The target is a DUF1963 domain-containing protein from Pseudomonas: MFKELVFTQEAPTENDAYAGGGAYLPATLGWPTSSDGEPLMHLLALPSHWLGDADASCWISIFIPVQPEGVPNYRALRYRDGRSQAVVLRYARHVELRHGANAGIGPPGKVVLVQVDECDDDENLASKVDGVDAWLQAPLELPGAHRRLSLYGGDLDMSLPGHKGLLSDGMGYLLLSDAFVAGGTDGVNGFFLQLG

The starting design is a 92-residue minibinder: SEAALAGMILLLFFYYMRRLMLRRRLKGRPTGVDVTLESYASQQGLSASEQRRRAREMFREMMADEDPDEVEAMFEKAMARIEKKARLVLAQ

Co-folded model of the target and the binder:
Amino acid sequence: MFKELVFTQEAPTENDAYAGGGAYLPATLGWPTSSDGEPLMHLLALPSHWLGDADASCWISIFIPVQPEGVPNYRALRYRDGRSQAVVLRYARHVELRHGANAGIGPPGKVVLVQVDECDDDENLASKVDGVDAWLQAPLELPGAHRRLSLYGGDLDMSLPGHKGLLSDGMGYLLLSDAFVAGGTDGVNGFFLQLG
Amino acid sequence: SEAALAGMILLLFFYYMRRLMLRRRLKGRPTGVDVTLESYASQQGLSASEQRRRAREMFREMMADEDPDEVEAMFEKAMARIEKKARLVLAQ
């Protein structure tokens, strides 16, 4: 048994998880930027309770750097000393959808979480919440955190046909501490891409 | 529609095979077949029954080093899951 993310091209309603698009960030949060000051692109928004948050009103979003045309994201998203260039935010949603100053990833595609009645294992490369770790490279270590989400790049390609190859043909892994999921100030997070 | 369902099944099968190819390469297993956009595109004009037949042949080649009876059971299970997922996607 495991929980799979099913990526569609259907336009999300305001209560749906989704890939691409903008984010309902509160006005008090700045839109995430790279170290060079460039706005990041919104990749995925999902209710934080999918990842174990007791607060049903909070959301988690993943933001990734813009790359020049034809440049894969691996260098920006690979694990190096517990970091990548991705930004992960937990937030209480504002009523207005915001976009970064960049073109972004769009149009957004609805994402649905489905219980799968099949055995899970360390070879299961599905886009999934929790479950058994299936690493494409060496297991990732981020002290105090564990993997909460795996994303297969092909699933994103299917949902975002105008933006294929965001994760190449690899796997993105979201690692979060319990404190991060609960909104604590000492929370640990990271989003990392591995290739086969 | 049945055409929409067949199209979604073909697309989901393509990405399922991509993941399977990746997993087998990581384990040092033979893959037997190259799963490409060209191979997917070549099947889009075929009937649903012919697409399924070709899917089975591709799966058999990918899994040629495994027990044939297990391969057939795995294929049927995978296609049932893919159809269920296709129907879910189209119902959105």

At the start, binder helix 1 lies across the target's M158, Y152 and L125, pairing its basic side chains with the acidic D169, D155 and E123. Helix 4 runs past the target's V6 and V114 and forms salt bridges with E4 and E118. Nothing here is measured in a lab: structures and outcomes alike are computed predictions.

Problem: What does K85→G, in binder helix 4, do to the starting design?

Solution: This mutant is expected to be a much weaker binder. K85 forms a salt bridge with the target's E4 and rests against V6. Glycine can do neither and tends to destabilize helices, which may be why no reliable pose emerges.

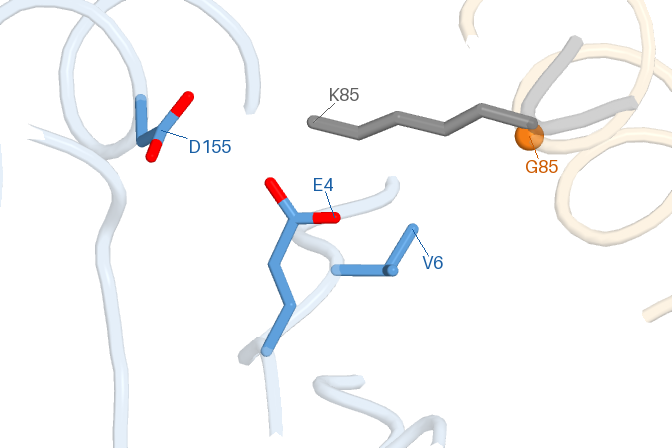
K85→G, overlaid on the earlier pose near E4, V6 and D155, with the old side chain gray, the new one orange and target residues blue. These views use one predicted model apiece and draw its polar contacts as dashes; the discussion ignores those that don't recur across predictions.

Problem: How does L12→M + R23→Y, both in helix 1, compare with the start?

Solution: By the model, it is less likely to bind. M12 touches the target's M158 just as leucine does. Y23 lies against target E123 and L125 but lacks arginine's hydrogen bond to the E123 backbone, and binder K27 loses its salt bridge to E123. Weaker polar pairing is a plausible cause, though neither swap is tested alone.

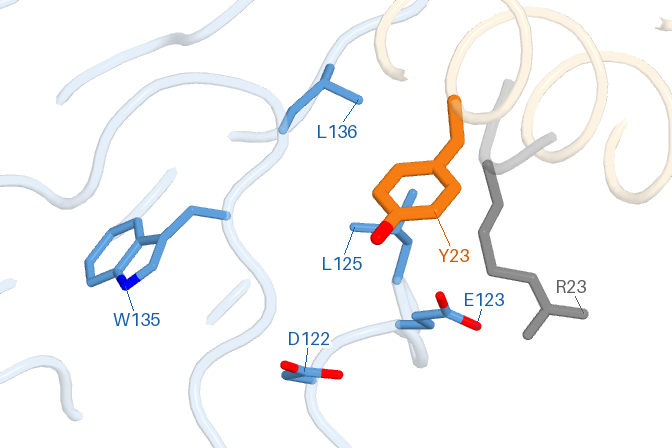
R23→Y beside the target's D122, E123 and L125.

Problem: What comes of A73→E in helix 4?

Solution: A stronger binder is expected, and this mutant becomes the current lead. Neither residue at 73 makes lasting contact with the target, so the effect is presumably indirect. Elsewhere, binder M8 gains target M158, R19 hydrogen-bonds to the L125 backbone and K27 pairs with D122, while helix 4 gives up some packing.

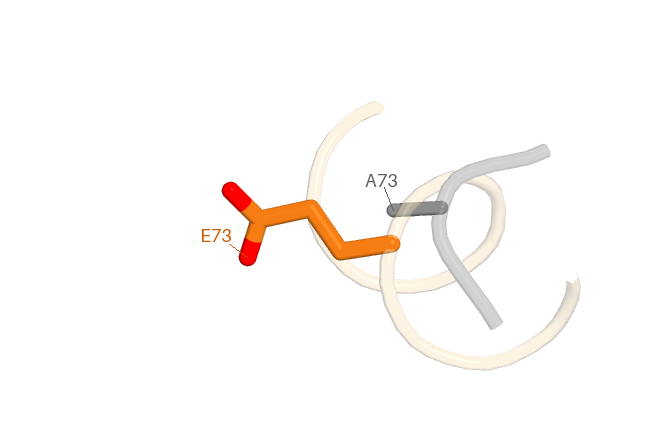
A73→E, with no target residue near enough to draw.

Problem: With E73 in place, what does V89→A + A91→G do at the end of helix 4?

Solution: The model makes binding less likely than for the current lead. A89 keeps a backbone hydrogen bond to the target's Q9 but loses valine's packing against Q9 and M158, and G91 only grazes target E10. Lost side-chain surface or a looser helix end could be responsible.

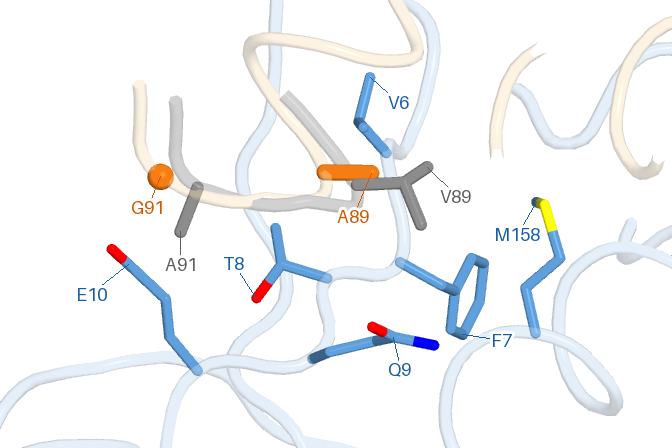
V89→A + A91→G near the target's Q9, E10 and M158.

Problem: How does K27→R in helix 1 fare?

Solution: It is expected to be a weaker binder. The charge stays, but the salt bridge moves from the target's D122 to E123. The binder also loses the M8 contact with M158 and the hydrogen bonds from R19 and V89 to the target backbone, suggesting that the bulkier arginine changes how it sits.

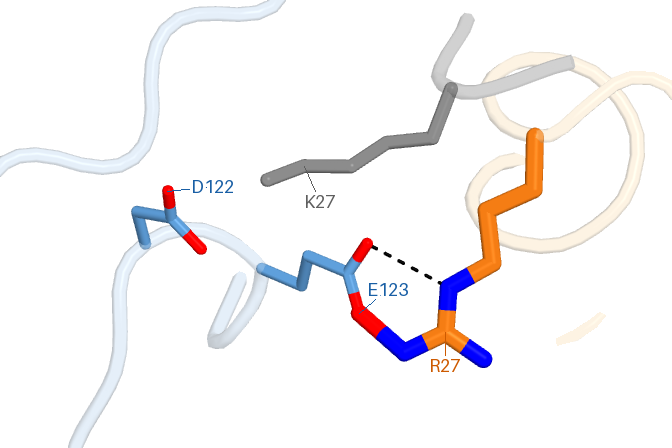
K27→R with the target's D122 and E123.

Problem: What happens with V89→L + A91→V?

Solution: This mutant is far less likely to bind, by the model. The pose moves: L89 only brushes the target's V6 and T8, without valine's contacts at Q9 and M158, and V91 loses alanine's contact with E10. The larger side chains may fit poorly, but their effects cannot be separated.

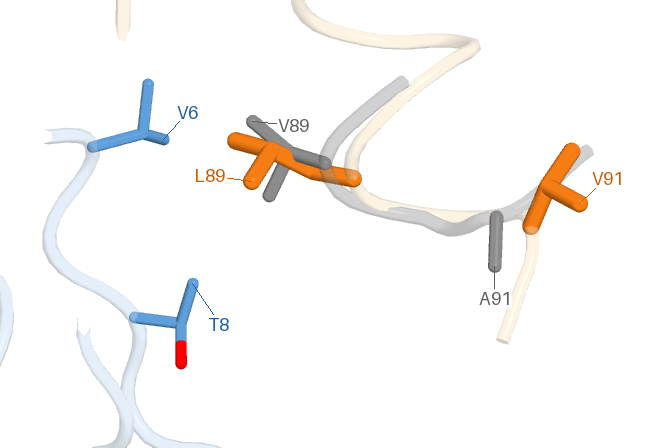
V89→L + A91→V near the target's V6 and T8, with the old binder overlaid on the new pose.

Problem: What is the effect of L26→I in helix 1?

Solution: Predicted binding is essentially unchanged, so the current lead stays. Leucine skims the target's W135 and L136, while isoleucine settles against L136. With other contacts both gained and lost, these similarly sized greasy side chains appear interchangeable.

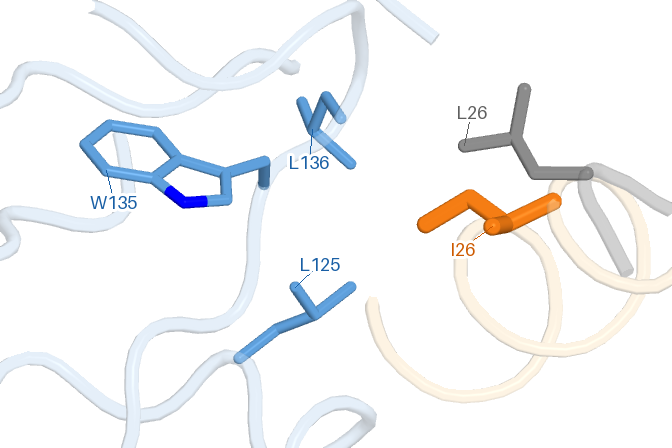
L26→I near the target's L125, W135 and L136.

Problem: And L26→Y, at the same position?

Solution: The expectation is a weaker binder. Tyrosine finds no lasting partner, and the binder shifts: L12 moves from target M158 to V6, F14 takes up M158, and Y15 leaves Y152. The ring may be too large for a spot that takes leucine or isoleucine.

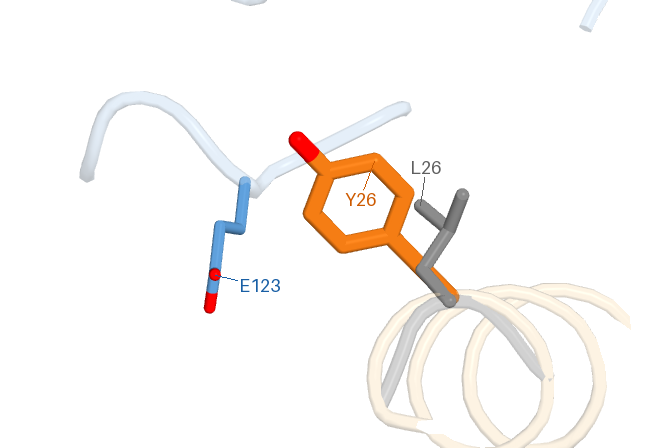
L26→Y near the target's E123, with the old binder overlaid on the new pose.

Problem: What does R23→F + R81→H, spanning helices 1 and 4, do?

Solution: Binding becomes much less likely in the model. F23 keeps contact with the target's E123 but not L125. H81 touches target E118, giving up arginine's salt bridge to E4 and packing against V116, and the pose shifts. Removing positive charge from an acidic site is a likely cost, though neither swap can be singled out.

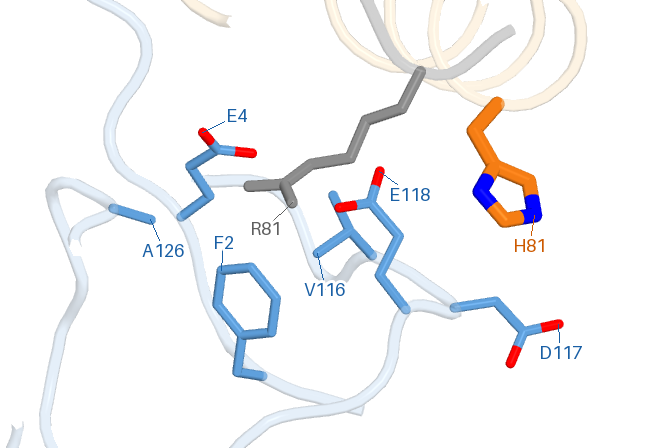
R81→H among the target's E4, V116 and E118.

Problem: How does R23→Q + L26→I compare with the current lead?

Solution: It is expected to bind more weakly. Q23 keeps arginine's contacts with the target's E123 and L125 and adds hydrogen bonds to their backbones, while I26 meets L136. Since L26→I alone is neutral, suspicion falls on R23→Q: positive charge near E123 may matter more than those hydrogen bonds.

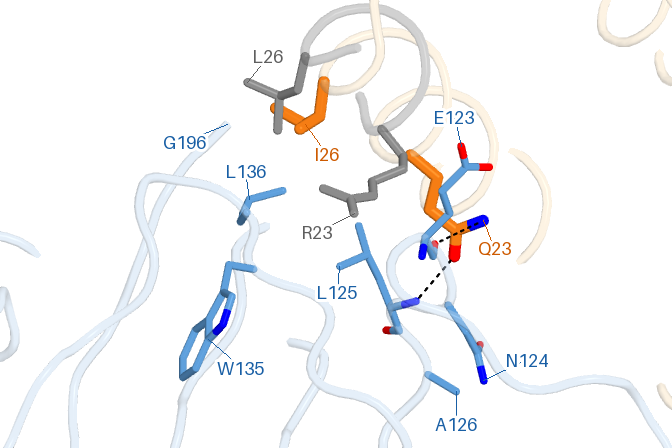
R23→Q + L26→I near the target's E123, L125 and L136.

Problem: What follows from Y15→N in helix 1?

Solution: By the model, this mutant is more likely to bind, and it becomes the current lead. Tyrosine covers the target's Y152, G154 and M158, whereas asparagine touches D155 and M158. The binder resettles with M8 on target T8, L12 on V6 and F14 on M158. Similar shifts appear in two weaker mutants that keep Y15, so the smaller side chain may suit this arrangement better.

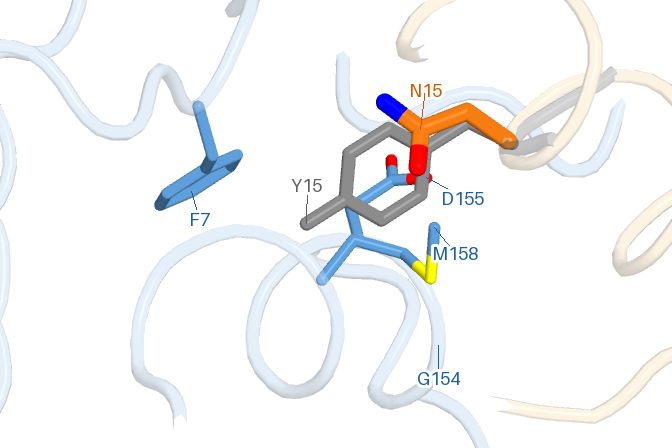
Y15→N near the target's G154, D155 and M158, with the old binder overlaid on the new pose.

Problem: With E73 and N15 carried forward, what does R19→E do in helix 1?

Solution: A weaker binder is expected. R19 forms salt bridges with the target's E4 and D155. Glutamate still lies against L125 and Y152 and hydrogen-bonds to the backbone of L125 and A126, but this apparently cannot offset losing the bridges and placing an acid near acids.

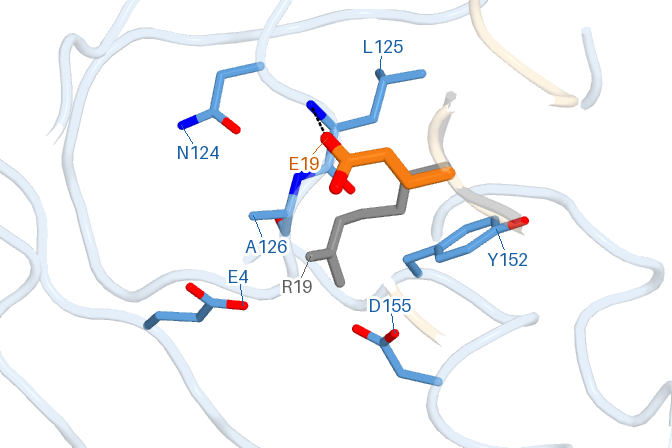
R19→E among the target's E4, L125, Y152 and D155.

Problem: How does L22→E + L37→P, in helices 1 and 2, fare?

Solution: The model finds it more likely to bind, making it the current lead. E22 keeps leucine's contacts with the target's L125 and Y152 but drops L136. P37 keeps target D157 but drops M158 and K164. Elsewhere, binder Q44 gains a hydrogen bond to Q9 and V89 reaches V114. The swapped residues only lose contacts, so the gain may be indirect, and neither can take sole credit.

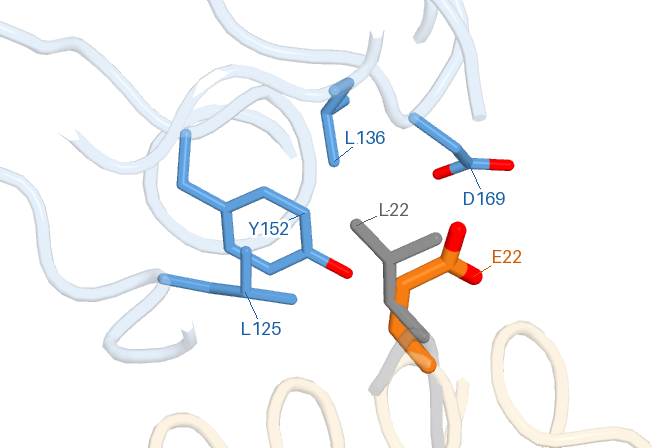
L22→E near the target's L125, L136 and Y152.

Problem: On this lead, what does V89→T in helix 4 do?

Solution: It is expected to be a far weaker binder. Valine now nestles among the target's V6, V112 and V114. Threonine has a similar shape but loses V114, and binder R19 loses its bridge to D155. A hydroxyl is probably costly in this greasy patch.

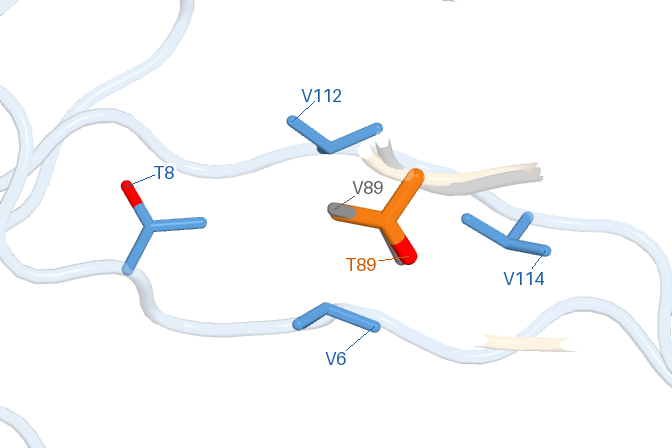
V89→T among the target's V6, V112 and V114.

Problem: What about E22→Q in helix 1?

Solution: By the model, it is about as likely to bind, and the current lead stays. Both side chains lie against the target's L125 and Y152, and glutamine adds a hydrogen bond to the D169 backbone. Negative charge at 22 therefore seems dispensable.

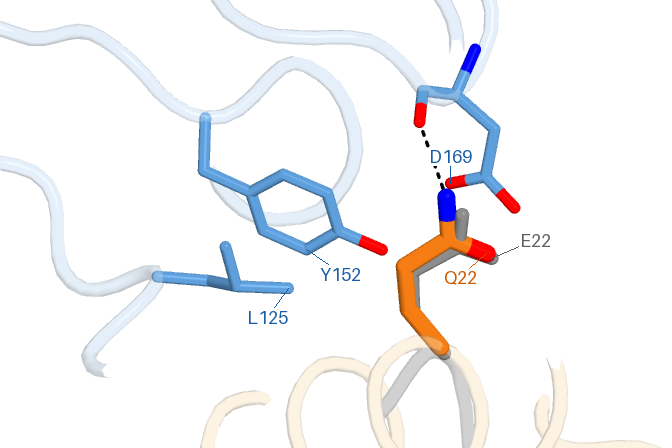
E22→Q near the target's L125, Y152 and D169.

The best design overall carries Y15→N + L22→E + L37→P + A73→E. It has a confidently modelled interface and is expected to be a much stronger binder than the start.

Its sequence is: SEAALAGMILLLFFNYMRRLMERRRLKGRPTGVDVTPESYASQQGLSASEQRRRAREMFREMMADEDPDEVEEMFEKAMARIEKKARLVLAQ

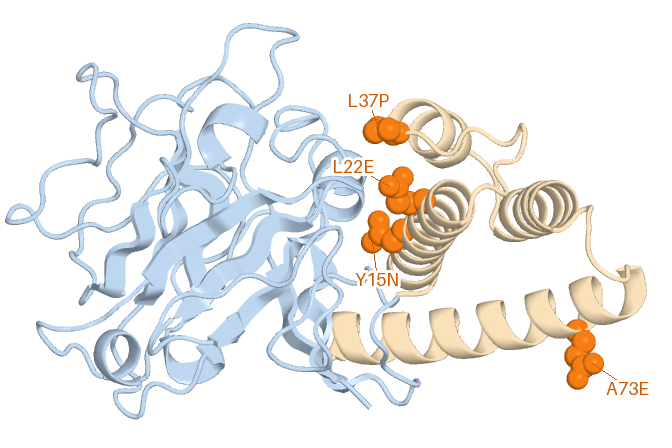
The final complex, with the target pale blue, the binder pale orange and side chains that differ from the start as orange spheres.

Against this target, the predictions favor positive side chains facing its acids. Binder R19 pairs with target E4 and D155, K85 with E4 and E118, and K27 with E123, where lysine is preferred to arginine. R18 pairs with D169, though it is never varied. Arginine also looks worth keeping at 23 and 81, on the evidence of double swaps.

They also favor closely fitting nonpolar contacts: binder V89 among target V6, V112 and V114, supported by L12 on V6, L88 on V114 and F14 on M158. Position 15 does better with a small asparagine than with tyrosine, 22 accepts glutamate or glutamine, and 26 accepts leucine or isoleucine in the earlier pose. E73 helps indirectly, and P37 is supported only alongside the swap at 22.

The predictions argue against glycine at 85, an acid at 19, tyrosine at 26 and threonine at 89, and against shrinking or enlarging 89 and 91 together.